Fitting a nanobody to a Deinococcus cupin

The nanobody in this study covers a patch of strands and loops, bordered by a short helix, on a quercetin dioxygenase-like cupin family protein from Deinococcus. The patch offers exposed backbone, nonpolar side chains and several acidic groups. All structures and binding effects here are computed estimates that experiments would need to confirm.

The target sequence: MKAVVRNWKDVPAEEPAPGVTRKYVHGEQAMVAQFELGGGSVVLWHEHPHEQISVIVSGRLRFEFGSPDAPDIMEAAAGDTVVIPGGLPHRVTVLEGARVLDVFAPPREDWTLARVEATDAG

The starting nanobody: EVQLVESGGGVVQPGGSLRLSCAASGFDFKLSGLSWVRQAPGKGPEWVSSIGARFDTTMYADSVKGRFTISRDNSKNTLYLQMNSLRPEDTALYYCAKDGGFVLPDDRSSQGTLVTVSS

Predicted structure:
């Protein structure tokens, strides 16, 4: 296996929702995704087994964790890092338009397999 | 492309029941978490319920706990919402979303299915 260099400018962009841009690169055990998020966007309550570390490059976000009935609430802005254990339910509200780097371990196979299925049939 | 098509809405009396369906295509359904969202007239979107992919973990807004049940059938690529003991405040356009989904203040990306609970 060889090391590779990638530049974000050369990574294909996806638009999972209007005003949201996603790019990602991954190895076998880790993924980094770059998001551009419009203010007012909400990532609904969800959970995933992948551990997530969000690095806020710019903007301001509100994170809610745990139980929708009684969430732990915190805000994060440029320079902050948010560690989200695998399996922890969370919701994210974008207060000011943001650029965020999300690290996942293991990689989000739900994203990579969806692209492969478009070409390989499943 | 990802497609989500809602159905099963209608007009019911308070205390009645409805079952909503969300037919999905364009992604690996069994690997994705799924959610129901509703939007009442003149209000912003309100998260209703979510179901996880791997652990089938279910989550509900406090306002619907004990009355609504989220479920999925991976063999049919279909998400369901069983709605019991319906109240007038449950009146809304219901739509589904993939992987937590992104909800904009004025989201028009999904057609949804209308539920009207009237006395």
């Amino acid at each position: 296996m060889k090391a590779v260099v990638r530049n974000w400018k050369d990574v294909p962009a996806e638009e999972p929702a209007p005003g949201v841009t996603r790019k990602y690169v991954h190895g076998e055990q880790a993924m980094v995704a770059q998001f551009e998020l419009g203010g007012g966007s909400v990532v609904l309550w969800h959970e995933h087994p992948h551990e997530q570390i969000s690095v806020i490059v710019s903007g301001r976000l509100r994170f809610e964790f745990g139980s929708p009935d009684a969430p732990d609430i915190m805000e994060a802005a440029a320079g902050d890092t948010v560690v989200i254990p695998g399996g922890l339910p969370h919701r994210v509200t974008v207060l000011e338009g943001a650029r965020v780097l999300d690290v996942f371990a293991p990689p989000r196979e739900d994203w990579t397999l969806a692209r492969v299925e478009a070409t390989d049939a499943g | 492309e990802v497609q989500l098509v809602e159905s099963g809405g209608g007009v019911v009396q308070p205390g009645g029941s409805l079952r909503l369906s969300c037919a999905a295509s364009g992604f690996d359904f069994k690997l994705s978490g799924l959610s129901w969202v509703r939007q009442a007239p003149g209000k912003g979107p309100e998260w209703v319920s979510s179901i996880g992919a791997r652990f089938d973990t279910t989550m509900y807004a406090d306002s619907v706990k004990g009355r609504f049940t989220i479920s999925r059938d991976n063999s049919k690529n279909t998400l369901y919402l069983q709605m019991n003991s319906l109240r007038p405040e449950d009146t809304a356009l219901y739509y589904c979303a993939k992987d937590g989904g992104f909800v904009l203040p004025d989201d028009r990306s999904s057609q949804g299915t209308l539920v009207t609970v009237s006395s």

Residues are numbered sequentially along each chain, not by an antibody scheme, and mutations are always in the binder.

Round 1 tries S50W/R54L/G101I. Ser50 hydrogen-bonds to the backbone of target Trp45, Arg54 rests on target Pro49, and Gly101 pairs its backbone with target Leu44. The variant is predicted to associate more readily than the starting design and is carried forward. The binder shifts, with Trp50 meeting target His46 and Glu47, Leu54 meeting target Glu109 and Asp110, and Ile101 covering target Pro16, Ala17, Val20 and Val43. Burying more nonpolar surface may help, though no single mutation can take the credit.

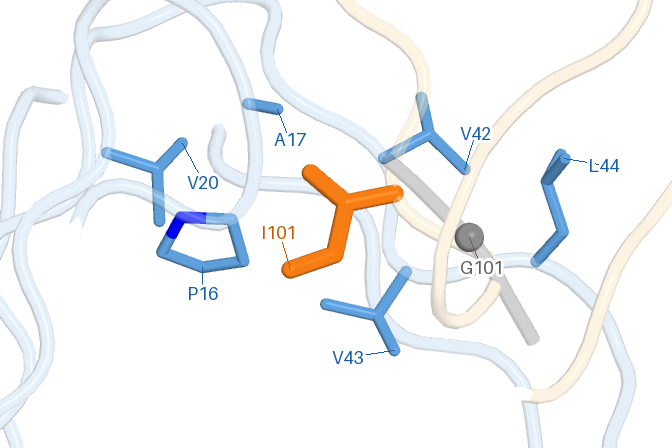
G101I near target Pro16, Val20 and Val43, with the old residue gray, the new one orange and the target's residues blue. The close-ups each come from a single predicted structure, whose polar contacts are dashed; the description keeps to bonds found in a majority of the models.

Round 2 brings L31R/K98R. Leu31 now lies against target Leu113 and Ala114, while Lys98 sits near the similarly charged target Arg22. Binding is expected to fall sharply relative to the best design so far. No reliable pose emerges, but arginine plausibly suits the nonpolar contact poorly at 31 and preserves the repulsion at 98.

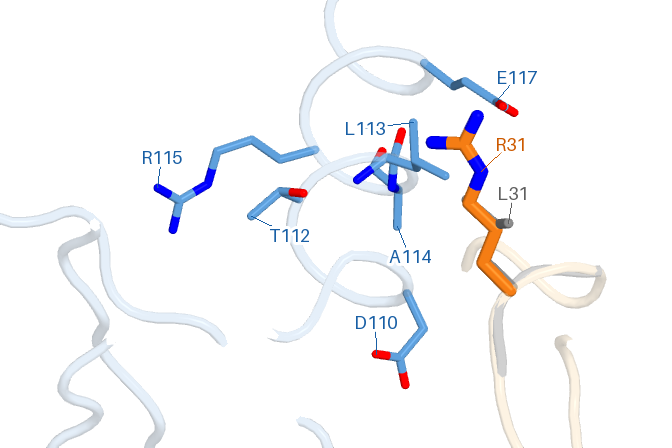
L31R overlaid on the earlier pose, near target Leu113, Ala114 and Arg115.

Round 3 tests L31I/L104T. Leu31 touches target Leu113 and Ala114, and Leu104 has no lasting partner. The predicted consequence is weaker binding. Ile31 keeps both contacts and adds target Asp110, while Thr104 grazes target Gly40 and Ser41. These contacts do not explain the decline.

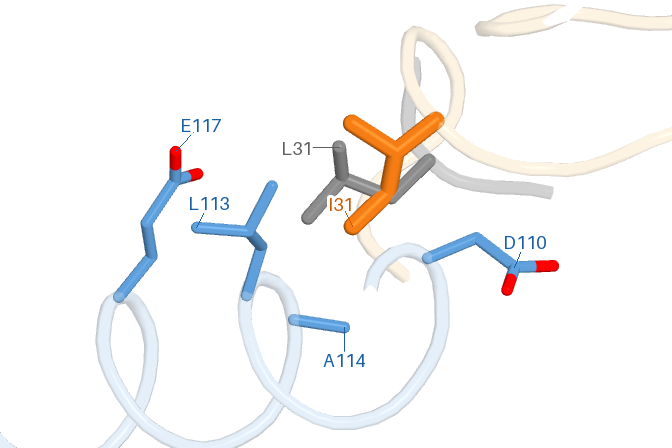
L31I beside target Asp110, Leu113 and Ala114.

Round 4 combines L31I/I101G/V103I, changing the same leucine, the isoleucine covering the target's Val20 patch, and the valine against target Ser41. This variant is predicted to associate far less readily than the best design so far. Losing the packing of Ile101 may contribute, but there is no dependable structure to check.

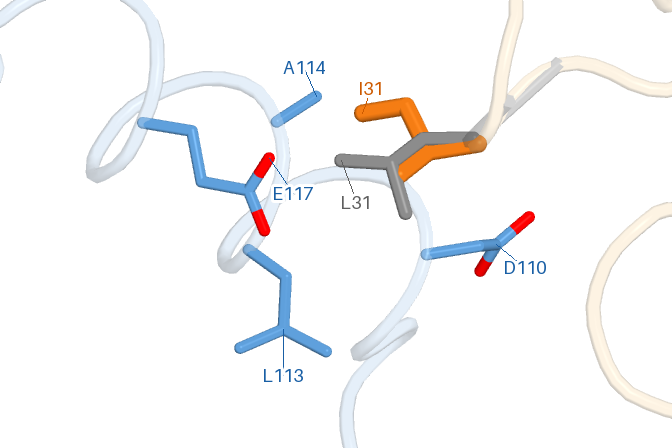
L31I overlaid on the earlier pose, near target Asp110, Leu113 and Ala114.

Round 5 tries G100P/I101G/V103I. Gly100 holds the backbone bond to target Leu44, Ile101 covers the target's Val20 patch, and Val103 touches target Ser41. With these mutations, binding is expected to rise greatly, making this the best design so far.

The bond to target Leu44 returns to Gly101, while Ile103 pairs with the backbone of target Val42 and leans on target Leu44. Elsewhere, Trp50, Phe102 and Pro105 pick up target Trp45, Pro16 and Gly40, respectively. Pro100 only brushes the target, so its rigid ring may work by shaping the loop. Round 4 shares the other two mutations, which points toward the proline, although L31I clouds that comparison.

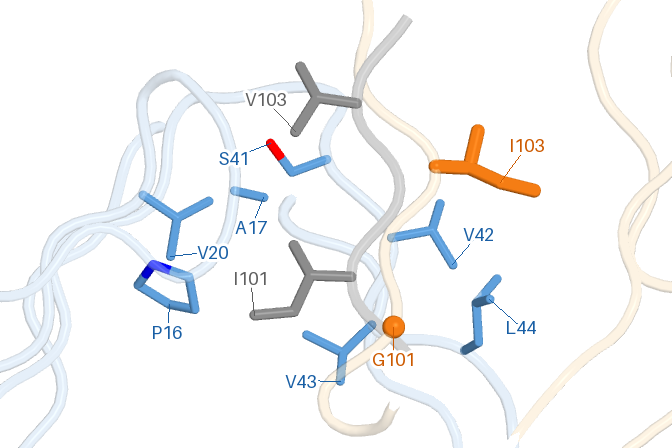
I101G and V103I along target Val42, Val43 and Leu44.

Round 6 introduces S35G/W50S/L104F. Ser35 skims target Leu44 and Trp45, Trp50 spans target Trp45 to Glu47, and Leu104 now rests on target Ala17 and Pro18. Modelled binding worsens greatly, and the binder's placement is uncertain. Removing the broad tryptophan ring is one plausible cause.

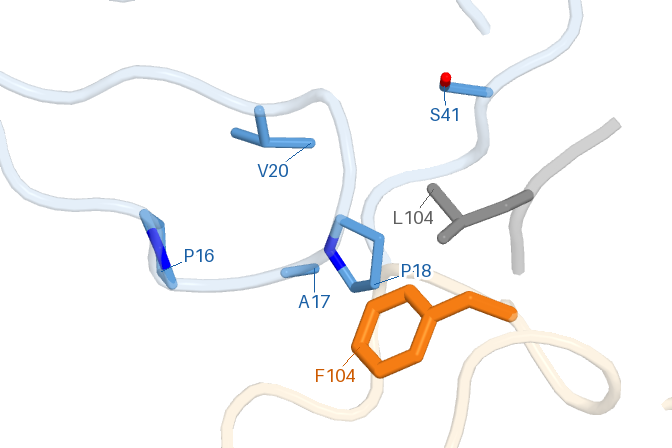
L104F overlaid on the earlier pose, near target Ala17 and Pro18.

Round 7 tests W50Q/P100V/G101L, replacing the ring over target His46, the lightly touching proline and the glycine bonded to target Leu44. The partners are predicted to associate much less readily than with the best design so far. No trustworthy pose results. Valine and leucine may distort the loop, while glutamine offers less packing surface than tryptophan.

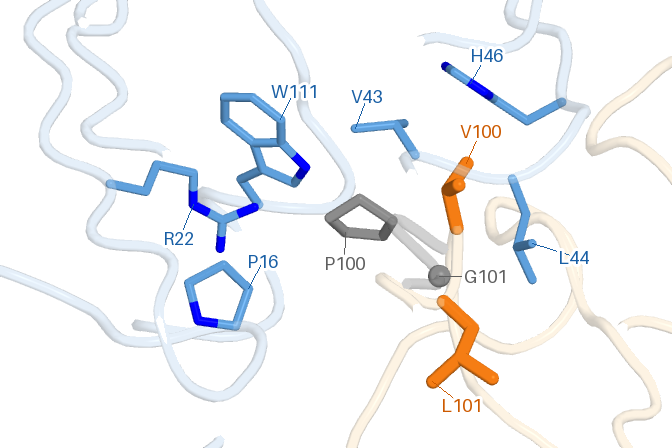
G101L and P100V near target Val43, Leu44 and Trp111.

Round 8 brings F55G/L104T. Phe55 has no consistent contact, and Leu104 sits on target Ala17 and Pro18. Binding is expected to increase over the best design so far, and both mutations are kept. Thr104 retains contact with target Pro18 and hydrogen-bonds to its backbone, while Asp99 settles on target His46 and Pro100 on target Trp111. The new bond may explain the gain, though F55G could contribute. Thr104 makes no such bond in round 3, suggesting that it needs the rearranged loop.

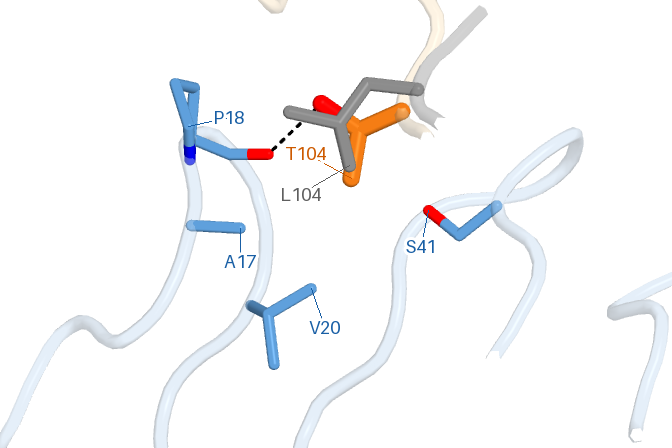
L104T beside target Ala17 and Pro18.

Round 9 tries W50S/T104S/P105D. Trp50 covers target Trp45 to Glu47, Thr104 bonds to target Pro18, and Pro105 meets target Gly40. The computed result is much weaker binding. Ser50 bonds to the backbone of target Trp45, but Ser104 only grazes target Pro18 and Asp105 finds no stable partner. The recovered bond apparently cannot repay these losses.

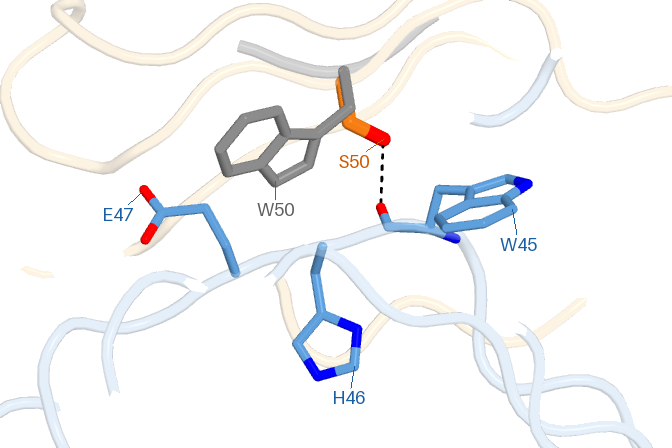
W50S beside target Trp45, His46 and Glu47.

Round 10 tests W50S/P105A, changing the same contacts around target His46 and Gly40 while leaving Thr104 in place. The variant is predicted to associate far less readily than the best design so far. Ser50 makes its backbone bond, Ala105 loses touch, and the binder's Asp56 approaches the similarly charged target Glu47. Losing both rings seems costly even with the threonine retained.

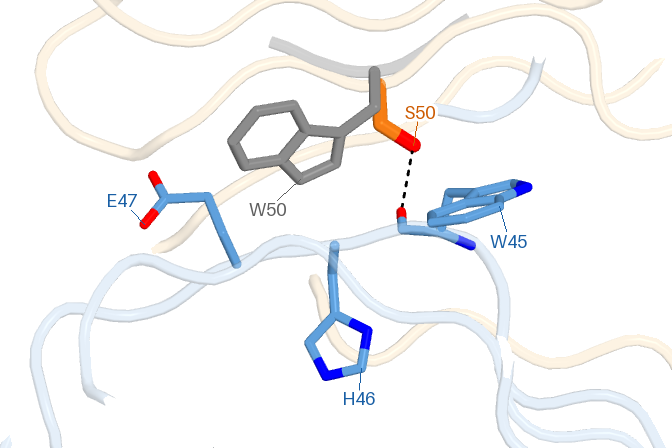
W50S against the target's Trp45 to Glu47 stretch.

Round 11 introduces S35R/D99S/P100I. Ser35 lightly touches target Leu44 and Trp45, Asp99 meets target His46, and Pro100 meets target Trp111. With these changes, binding is expected to drop steeply. The model gives no reliable arrangement, so crowding by arginine and a loosened loop are only guesses.

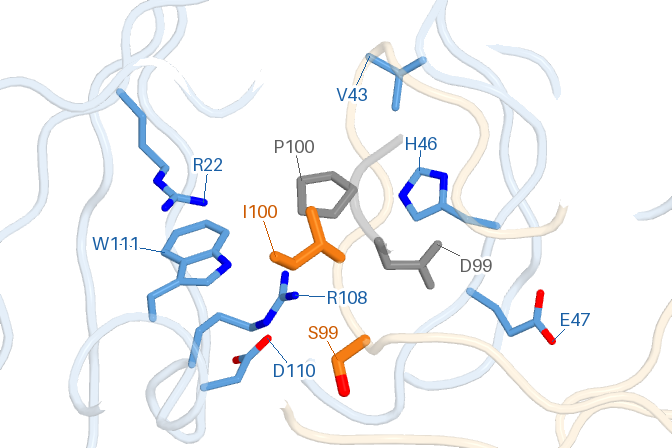
P100I and D99S near target His46 and Trp111.

Round 12 brings P100G/P105K, replacing the prolines against target Trp111 and Gly40. Predicted binding worsens greatly. Gly100 just skims target Val43 and His46, Lys105 has no lasting contact, and Asp99 leaves target His46. This fits the idea that one or both prolines hold the loop in shape.

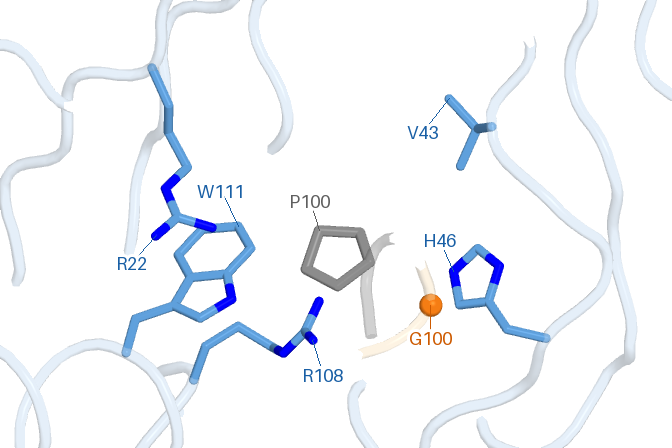
P100G near target Val43, His46 and Trp111.

Round 13 tries L31K/W50R/P100N. Leu31 now lies on target Glu109 and Asp110, Trp50 on target Trp45 to Glu47, and Pro100 on target Trp111. The variant is predicted to associate much less readily than the best design so far, and its pose is unresolved. Positive charges near acidic residues look attractive, but probably cannot make up for lost packing and loop rigidity.

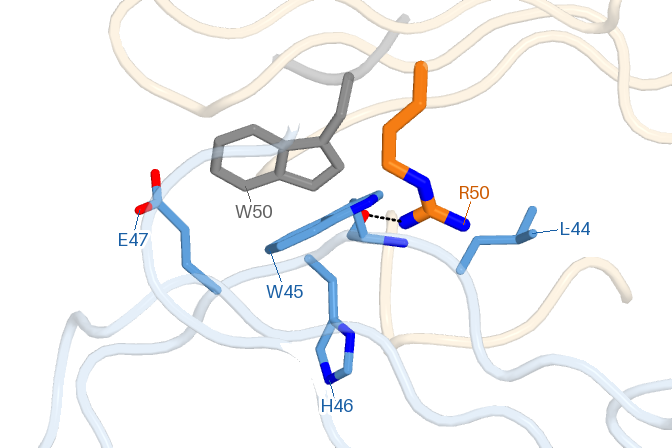
W50R near target Trp45, His46 and Glu47.

Round 14 tests L31V/D106P. Leu31 touches target Glu109 and Asp110, and Asp106 brushes target Pro18. Binding is expected to fall far below that of the best design so far. The binder shifts, neither new residue holds a contact, and Trp50 and Asp99 lose target Trp45 and His46, respectively. Valine may be too short, or the added proline may bend the loop unfavorably.

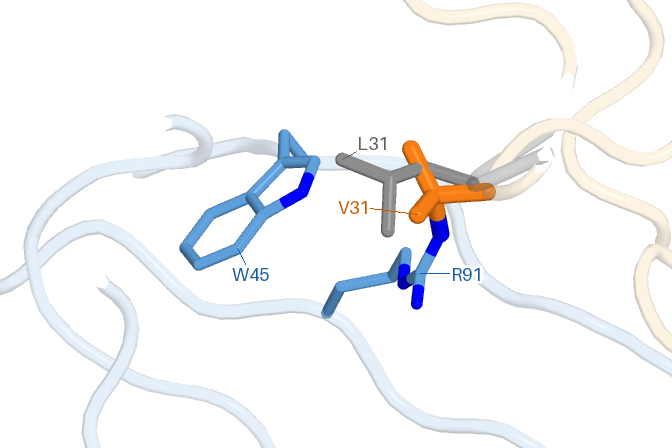
L31V with the old binder overlaid on the new pose, showing target Trp45 and Arg91.

Round 15 combines F102L/I103S/D106V. Phe102 covers target Pro16, Ala17, Val20 and Val43, Ile103 engages target Val42 and Leu44, and Asp106 grazes target Pro18. The predicted effect is a large loss of binding. No credible pose is available, but smaller side chains at 102 and 103 would likely leave nonpolar surface uncovered.

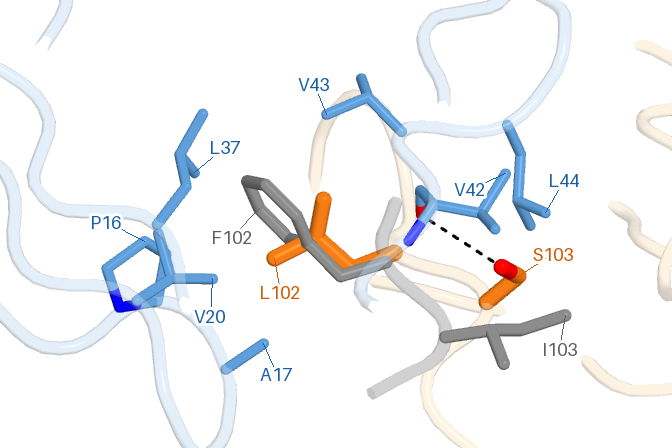
F102L and I103S near target Val20, Val42, Val43 and Leu44.

Round 16 tries L31I/W50S/T104S, altering the contacts with the target's helix, its Trp45 to Glu47 stretch and its Pro18. The variant is predicted to associate less readily than the best design so far. Ile31 adds target Leu113, and Ser50 and Lys98 bond to the backbones of target Trp45 and Asp110, but Ser104 loses the bond to target Pro18. The decline is milder than in rounds 9 and 10, perhaps because Pro105 remains.

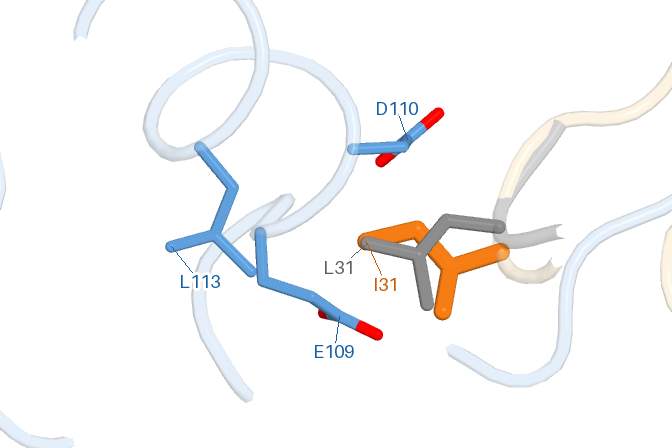
L31I beside target Glu109, Asp110 and Leu113.

The best design overall comes from round 8 and is predicted to bind far better than the start, with a confidently modelled interface. It carries S50W/R54L/F55G/G100P/V103I/L104T, with position 101 back at glycine.

Its sequence: EVQLVESGGGVVQPGGSLRLSCAASGFDFKLSGLSWVRQAPGKGPEWVSWIGALGDTTMYADSVKGRFTISRDNSKNTLYLQMNSLRPEDTALYYCAKDPGFITPDDRSSQGTLVTVSS

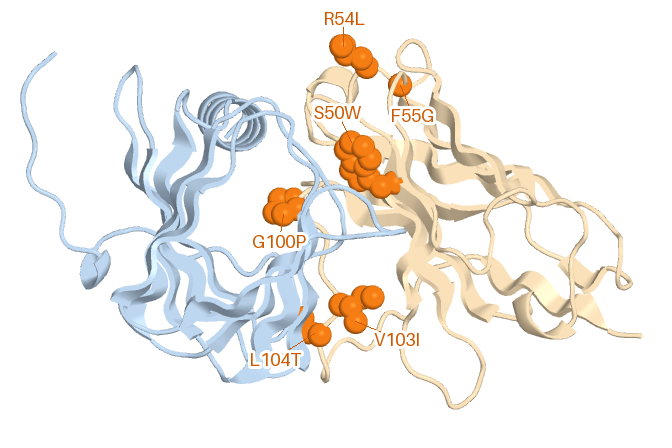
The final complex, with the target pale blue, the binder pale orange and side chains that differ from the start as orange spheres.

Against this target, the predictions favor a binder loop that pairs its backbone with target Leu44 and Val42 through Gly101 and Ile103. Around that pairing they favor prolines at 100 and 105, aromatic Phe102 on the nonpolar patch, and Thr104 bonding to target Pro18. Outside the loop, the binder's Trp47, Trp50 and Met59 supply large nonpolar side chains around target Trp45, Leu31 reaches the helix, and Lys65 forms a salt bridge with target Asp69, although positions 47, 59 and 65 are never varied.

Because the mutations come in groups, each individual preference is an inference. Taken together, the predictions argue against small or polar replacements for Trp50, positive charge at 31, shrinking 102 and 103, and giving up the loop's prolines.